The target is a DsrE family protein from a Nitrospirota bacterium, and the sequence used here may be a single domain of it. The site combines helical surface with neighbouring strands and loops. The binder is a 121-residue nanobody (VHH), and residues are numbered sequentially along each chain rather than by an antibody scheme. All structures and binding changes are computed predictions, not measurements.

Target sequence: MSKTIAILLSTTPYSFENTHTAAKIAEAALSKGHEVTIFASGDGVHNFTKGQKAKGIPNASDVFSKLIEKGLSVELCGTCLVFRGIKEDTQLDGANPSTLKKLFEITKKSDVFINLGI

Starting nanobody: QVQLVESGGRLVQTGGSLRLSCAASGDGAESIPRGWFRQAPGKEREFVAAIWVNEPHKYYADSVAGRFTISRDNAKNTVALQMNSLKPEDTAIYYCAAMWGVSASVAGIYWGQGTQVTVSS

The predicted pose of the binder on its target:
Amino acid sequence: MSKTIAILLSTTPYSFENTHTAAKIAEAALSKGHEVTIFASGDGVHNFTKGQKAKGIPNASDVFSKLIEKGLSVELCGTCLVFRGIKEDTQLDGANPSTLKKLFEITKKSDVFINLGI
Amino acid sequence: QVQLVESGGRLVQTGGSLRLSCAASGDGAESIPRGWFRQAPGKEREFVAAIWVNEPHKYYADSVAGRFTISRDNAKNTVALQMNSLKPEDTAIYYCAAMWGVSASVAGIYWGQGTQVTVSS
């Protein structure tokens, strides 16, 4: 049976394992036919910025771009983006500015909610 | 488990003010975003306001922006909703909400019992 999975991601790429954990959960769940949404808040919004140049480790933006192509939904806390000076045109295609209201709605509708934060 | 207790709902005249309070307790309550929803008779529960835990960000429904202020006291683990310039359409049961979650586990939204706000003409 298909499930709806919501993941709250609030940590930066490369400094915490949460990015890797979120990507692995999303990849596995999508492959099993589940619906997956990642909501990025706080520093987590940095996971979805274009142009990252990671050497010797997986590039977070490339990983999530591929997952978006596989059906991953991505919601970005809009005020978190503004607070960090992150412009809309620097975000991955398919990553949508969003709100805390939407996070509550996503969580309310989800079968599983996973908080990957500090 | 997260437990939420609302207080402060009363009858008030149009143009008046009220302050609602929501105390939270339980494991992880301090790390969870909080919000206020309301439900008027015959309507669906609707979003009113929310506040992050580690960010100074606040969100408001368009219908209350500029009139309502959400605030958080992390030391007392309480969230408040200051409601000014009240209108009859603000009449509703107001619910405190906490987004329940622990790292890598199943969670949902916890709701308080609700507190009635009635704004008379």

In the starting model, the binder's CDR2 reaches the target's Phe39, Ser41, Cys77 and the helical stretch from Thr79 to Arg84. CDR1, CDR3 and parts of the framework lie along the target helix running from Leu100 to Lys108, and CDR3 also meets the target's strand residue Phe113. Each design is built from and compared with the current lead, initially the starting nanobody.

## Design 1: position 109

In complex with the target, p.Ile109Asp is predicted to be a strongly affinity-reducing change. The binder's Ile109, in CDR3, rests against the target's Phe104, Thr107 and Lys108. With aspartate the model finds no reliable pose, so there are no new contacts to read. A plausible explanation is that a short, charged side chain cannot replace hydrocarbon against an aromatic ring, even with a lysine nearby.

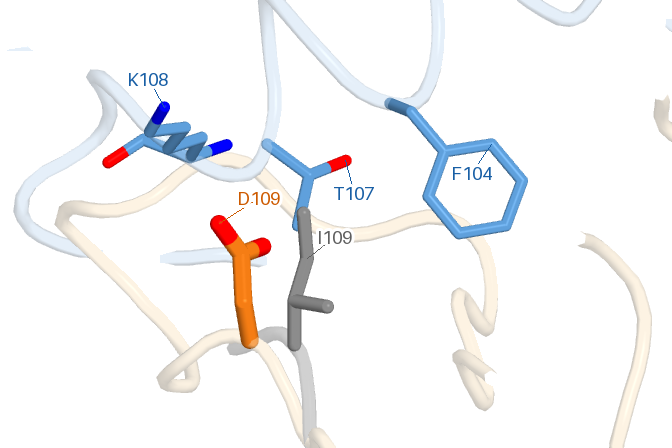
p.Ile109Asp laid onto the earlier pose, with the old side chain in gray, the new one in orange and the target's Phe104, Thr107 and Lys108 in blue. In every panel, a dashed line is a polar contact in that particular model; only those that persist from model to model count as bonds in the text.

## Design 2: position 109

Against the target, p.Ile109Leu is predicted to perform far better than the current lead. Leucine meets the same target residues as isoleucine: Phe104, Thr107 and Lys108. Elsewhere, the binder's Ser103 now touches the target's Gly117 and hydrogen-bonds to its backbone, while the binder's Tyr59 gives up its packing and hydrogen bond with the target's Thr79 and picks up Lys101. Moving the branch one carbon outward keeps the side chain hydrophobic and may let CDR3 settle more comfortably. This design becomes the current lead.

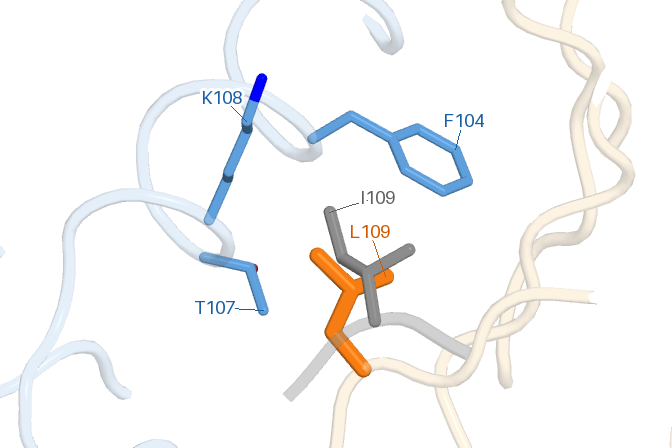
p.Ile109Leu beside the target's Phe104, Thr107 and Lys108.

## Design 3: position 108

With p.Gly108Asp, the modelled complex seems much more loosely bound. This CDR3 position only grazes the target's Phe113, whether it holds glycine or aspartate. The binder's Tyr59 returns from the target's Lys101 to Thr79, and its Ser103 stops packing against the target's Gly117. The local contacts do not explain so large a drop, though a carboxylate may be unwelcome beside this nonpolar patch.

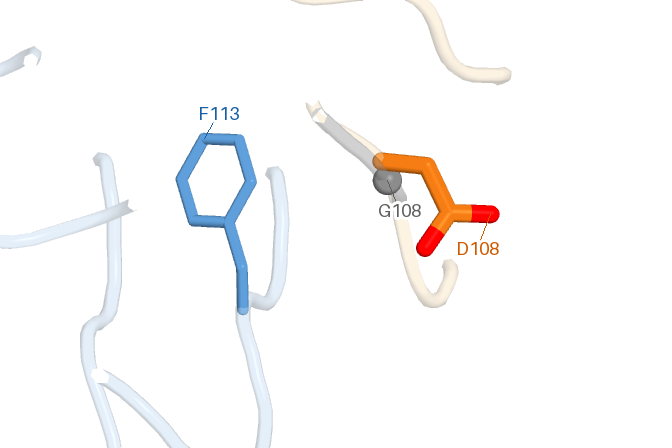
p.Gly108Asp near the target's Phe113.

## Design 4: positions 54 and 99

For p.Asn54Arg together with p.Met99Ile, predicted binding improves over the current lead. In CDR2, Asn54 has no lasting contact with the target, and arginine merely brushes the target's Ile118. In CDR3, isoleucine keeps the contacts of Met99 with the target's Leu103, Phe104 and Phe113 and adds Thr107. A stiffer, branched side chain could suit this hydrophobic patch between helix and strand, but neither mutation is tested alone, so the credit cannot be assigned. Both are carried into the new lead.

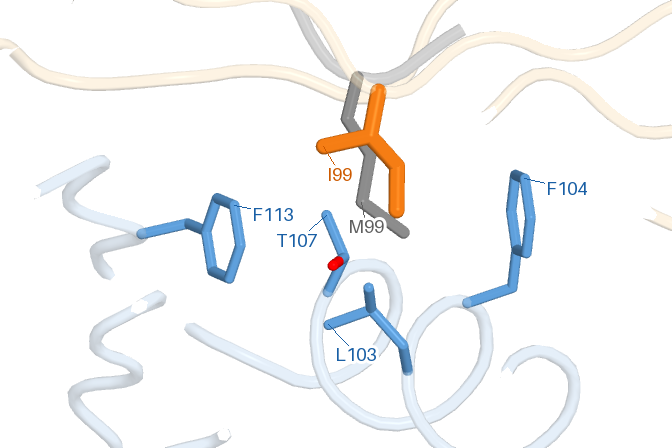
p.Met99Ile among the target's Leu103, Phe104, Thr107 and Phe113.

## Design 5: position 57

In the prediction, p.His57Phe appears detrimental to binding. Both rings at this CDR2 position lie against the target's Thr79, Cys80 and Phe83, so the contacts alone do not account for the loss. The smaller, more polar imidazole may be a better match for a surface that mixes polar and nonpolar groups. The lead keeps histidine.

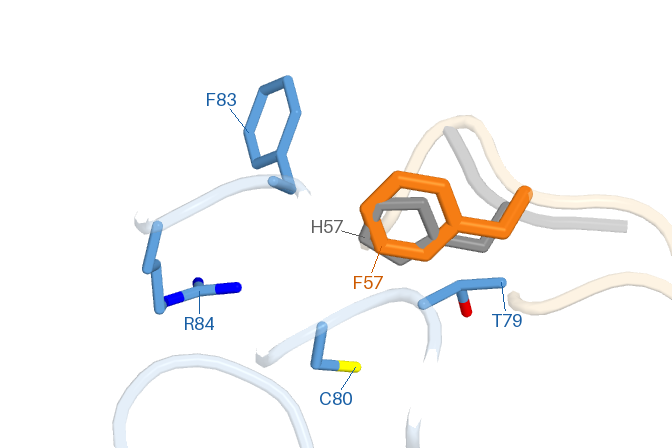
p.His57Phe with the target's Thr79, Cys80, Phe83 and Arg84.

## Design 6: position 31

The p.Ser31Leu variant is computed to be affinity-reducing. The binder's Ser31, in CDR1, lightly touches the target's Leu8 and Ile118. Although both are hydrophobic, leucine makes no steady contact with them or any other target residue. Packing is also lost between the binder's Glu55 and the target's Gly42, and between the binder's Ser103 and the target's Gly117. The added bulk perhaps nudges the neighbouring loops without adding interface.

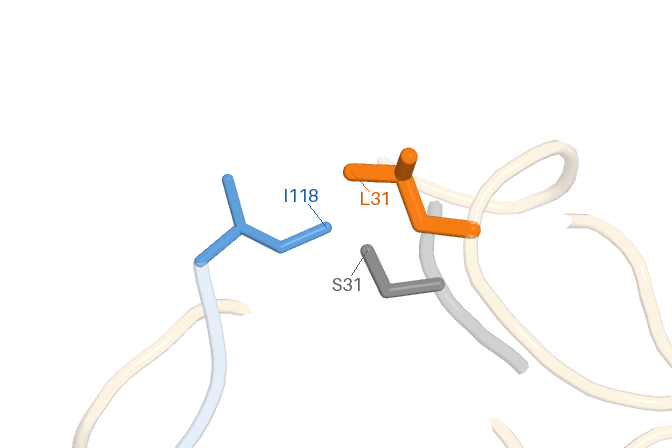
p.Ser31Leu near the target's Ile118.

## Design 7: position 99

Against the target, p.Ile99Gly is expected to perform far worse than the current lead. The binder's Ile99 sits among the target's Leu103, Phe104, Thr107 and Phe113, and the glycine variant yields no dependable pose. Removing the side chain probably leaves a cavity in this hydrophobic cluster and loosens the base of CDR3. Methionine and isoleucine both supply the nonpolar volume that glycine lacks.

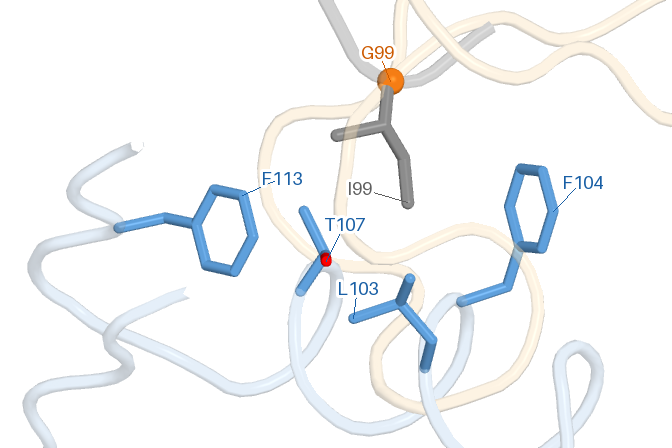
p.Ile99Gly laid onto the earlier pose, with the target's Leu103, Phe104, Thr107 and Phe113.

## Design 8: position 34

With p.Arg34Pro, the predicted complex looks far more loosely bound. The binder's Arg34, in CDR1, has only a glancing contact with the target's Phe104, and proline has no steady one. The neighbours lose more: the binder's Pro33 comes away from the target's Leu100 and Phe104, and its Ala50 also leaves Phe104. The binder's Tyr59 regains the target's Thr79, which does not compensate. Proline restricts the backbone and removes an amide hydrogen, so it likely distorts the surface facing this helix.

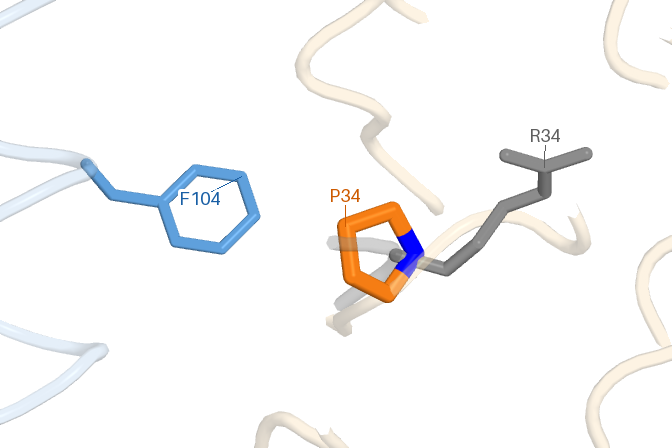
p.Arg34Pro near the target's Phe104.

## Design 9: position 107

For p.Ala107Gln, computed binding deteriorates relative to the current lead. The binder's Ala107, in CDR3, packs against the target's Phe113 and forms a backbone-to-backbone hydrogen bond with it. Glutamine retains neither interaction. The binder's Ala104 gains the target's Ile114, but its His57 loses the target's Cys80 and Phe83, and its Glu55 loses Gly42. A small side chain seems to be what lets the two backbones approach closely.

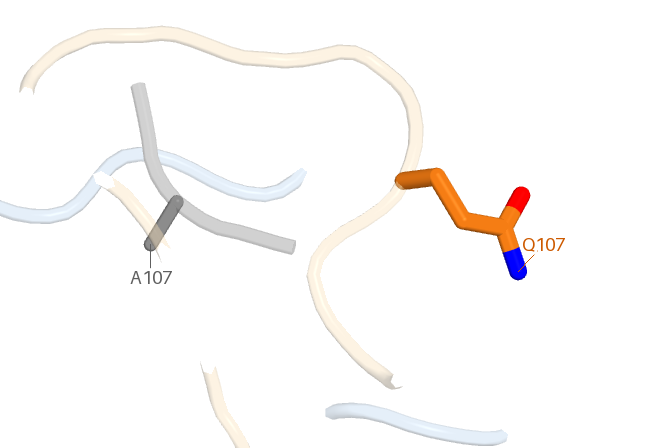
p.Ala107Gln with the old binder laid onto the new pose, where no target residue is close enough to be drawn.

## Design 10: position 101

In the model, p.Gly101Ile appears unfavourable for binding. The backbone of the binder's Gly101, in CDR3, hydrogen-bonds to the target's Asn115, and isoleucine replaces that bond with packing. The binder's Ser105 gains a hydrogen bond to the Asn115 backbone, but its Ser103 loses the one to the target's Gly117. In CDR2, Glu55 and His57 lose the target's Gly42 and Cys80, respectively. Glycine may permit a loop shape that a side chain makes harder to adopt.

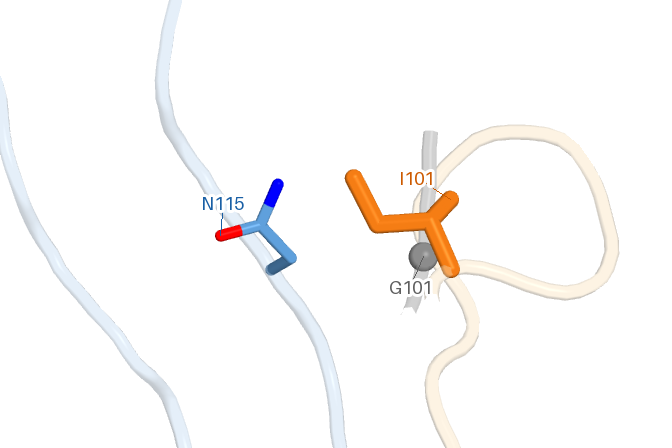
p.Gly101Ile beside the target's Asn115.

## Design 11: positions 57 and 101

Combining p.His57Phe with p.Gly101Gln is predicted to reduce affinity. The binder's Phe57 again keeps the contacts with the target's Thr79, Cys80 and Phe83. Its Gln101 only skims the target's Asn115, without glycine's backbone hydrogen bond. As with isoleucine, the binder's Ser103 loses its bond to the target's Gly117, and Glu55 leaves the target's Gly42. This fits a preference for glycine, but p.His57Phe is already unfavourable alone, so the glutamine's share is uncertain.

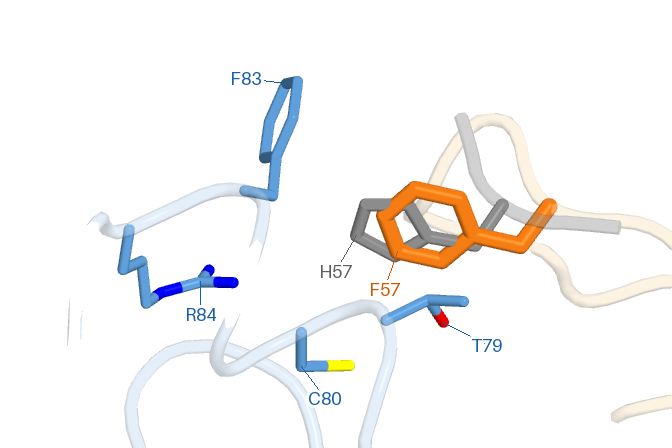
p.His57Phe, one of the paired mutations, with the target's Thr79, Cys80, Phe83 and Arg84.

## Design 12: position 35

The p.Gly35Glu variant is predicted to perform much worse than the current lead. The binder's Gly35, in CDR1, just reaches the target's Phe104, and with glutamate no convincing pose emerges. The neighbouring binder residues Pro33, Phe37 and Ala50 all rest on that ring, so glutamate would probably force both bulk and charge into a crowded, nonpolar space. A glycine with little contact can still matter for the room it leaves.

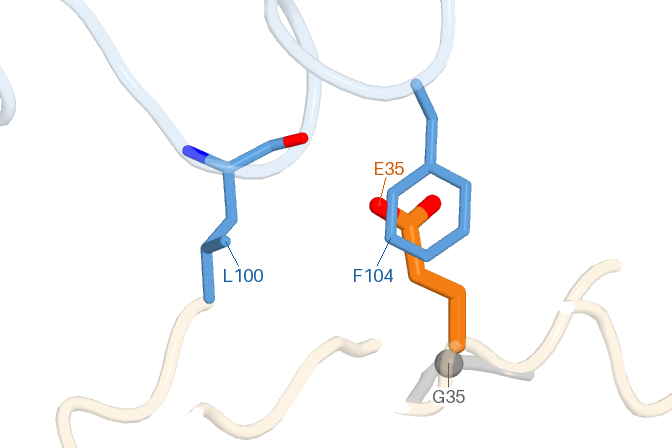
p.Gly35Glu laid onto the earlier pose, with the target's Leu100 and Phe104.

## Design 13: position 33

With p.Pro33Ala, the modelled complex seems more tightly bound. The binder's Pro33, in CDR1, lies against the target's Leu100, Leu103 and Phe104, whereas alanine keeps only Phe104. Elsewhere, the binder's Glu55 gains packing with the target's Cys80. The thinner local contacts do not explain the gain, although losing the proline ring may relax CDR1 and help the surrounding residues seat. This design becomes the current lead.

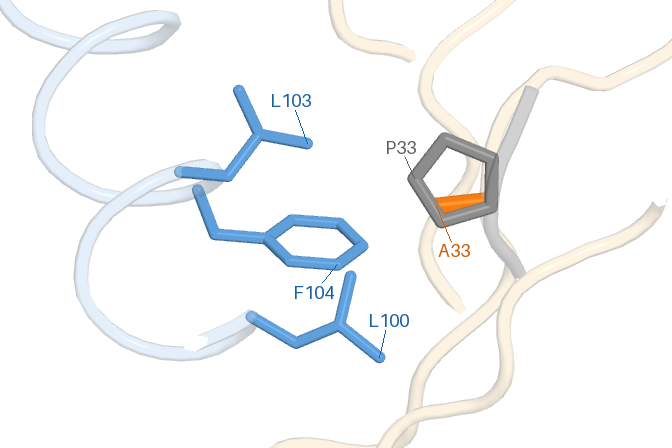
p.Pro33Ala with the target's Leu100, Leu103 and Phe104.

## Design 14: position 109

For p.Leu109Lys, predicted binding falls far below that of the current lead. Like leucine, lysine packs against the target's Phe104 and Lys108, and it adds a hydrogen bond to the Phe104 backbone. The binder's Ala33 and Tyr59 regain the target's Leu100 and Thr79, but Ala50, Tyr59 and Ile99 lose the target's Phe104, Lys101 and Thr107, respectively. A positive charge beside the target's Lys108 may be costly. Taken with the aspartate result, this suggests that the position wants an uncharged, hydrophobic side chain.

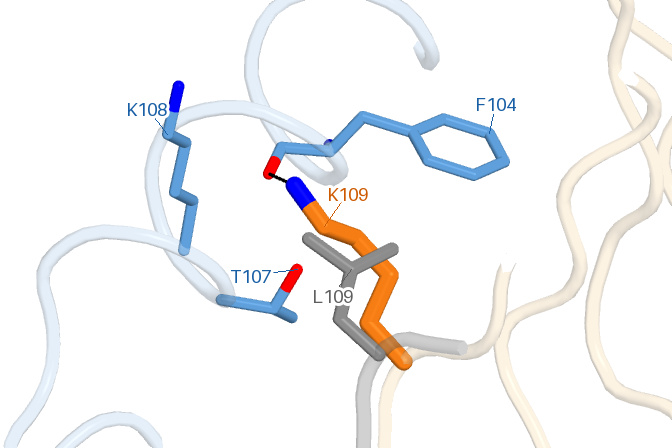
p.Leu109Lys beside the target's Phe104, Thr107 and Lys108.

## Design 15: positions 52 and 108

Together, p.Trp52Phe and p.Gly108Ala appear detrimental to predicted binding. In CDR2, phenylalanine reaches the same target residues as tryptophan: Phe39, Ser41, Cys77, Leu100 and Leu103. Alanine, like glycine, only brushes the target's Thr107 and Phe113. The binder's Ala33 regains the target's Leu100, and its Tyr59 trades the target's Lys101 for a hydrogen bond to Thr79. The smaller ring may fill its pocket less completely, but the effects of the two mutations cannot be separated.

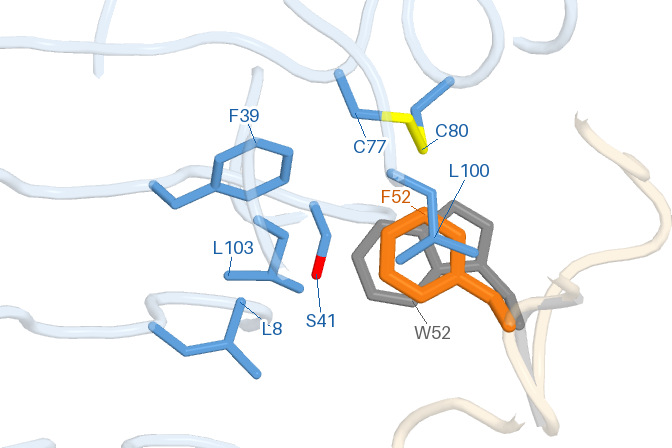
p.Trp52Phe among the target's Leu8, Phe39, Ser41, Cys77, Cys80, Leu100 and Leu103.

## Design 16: positions 59 and 108

The pairing of p.Tyr59Lys and p.Gly108Arg is predicted to be roughly affinity-neutral. In CDR2, lysine keeps tyrosine's packing with the target's Thr99 and Leu100, presumably through its hydrocarbon stem, but loses Lys101. The binder's Arg108 gives up glycine's faint contacts with the target's Thr107 and Phe113 and may point into solvent. Position 108 can therefore hold a large side chain in this context, though opposing effects could be cancelling. Neither mutation is carried forward.

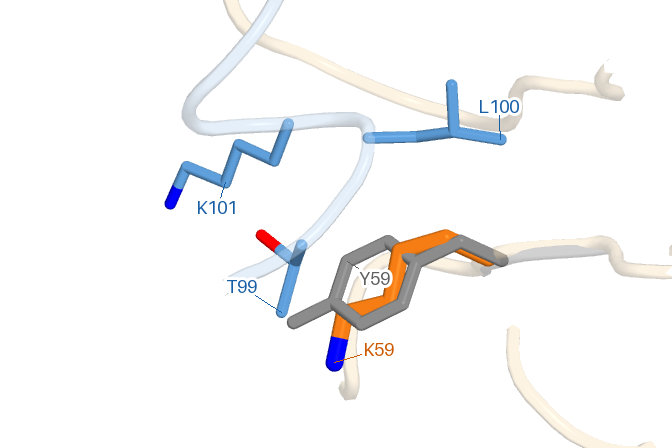
p.Tyr59Lys with the target's Thr99, Leu100 and Lys101.

## The final lead and what the target favours

The best overall is design 13, which carries p.Pro33Ala, p.Asn54Arg, p.Met99Ile and p.Ile109Leu. It is predicted to bind far better than the starting nanobody, and its interface is modelled with confidence.

Final nanobody: QVQLVESGGRLVQTGGSLRLSCAASGDGAESIARGWFRQAPGKEREFVAAIWVREPHKYYADSVAGRFTISRDNAKNTVALQMNSLKPEDTAIYYCAAIWGVSASVAGLYWGQGTQVTVSS

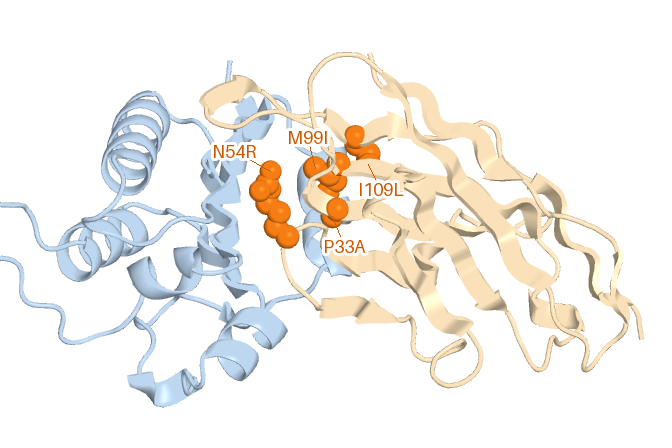
The whole final complex, with the target in pale blue, the binder in pale orange and the side chains that differ from the start as orange spheres.

The predictions favour a close, nonpolar fit around the target's Phe104, which is met by the binder's Ala33, Phe37, Ala50, Ala97, Ile99 and Leu109. Position 99 needs hydrophobic bulk, position 109 does best with leucine among the residues tried, and position 33 prefers alanine to proline.

Along the target's Phe113 to Gly117, the models favour small CDR3 residues that allow backbone hydrogen bonding. The binder's Gly101, Val102, Ala104 and Ser105 bond to the target's Asn115, its Ser103 to Gly117, and its Ala107 to Phe113. Glycine at 101 and alanine at 107 are worth keeping.

In CDR2, the favoured design retains Trp52 in the pocket by the target's Phe39 and Cys77, His57 against the target's Thr79, Cys80 and Phe83, and Glu55 in a salt bridge with the target's Arg84, although that bridge is never tested by mutation. The binder's Arg54 is supported only alongside Ile99, and lysine at 59 and arginine at 108 are tolerated as a pair.

On the binder, the predictions argue against either charge at 109, acidic residues at 35 or 108, glycine at 99, proline at 34, leucine at 31, phenylalanine at 57 and bulky side chains at 101 or 107.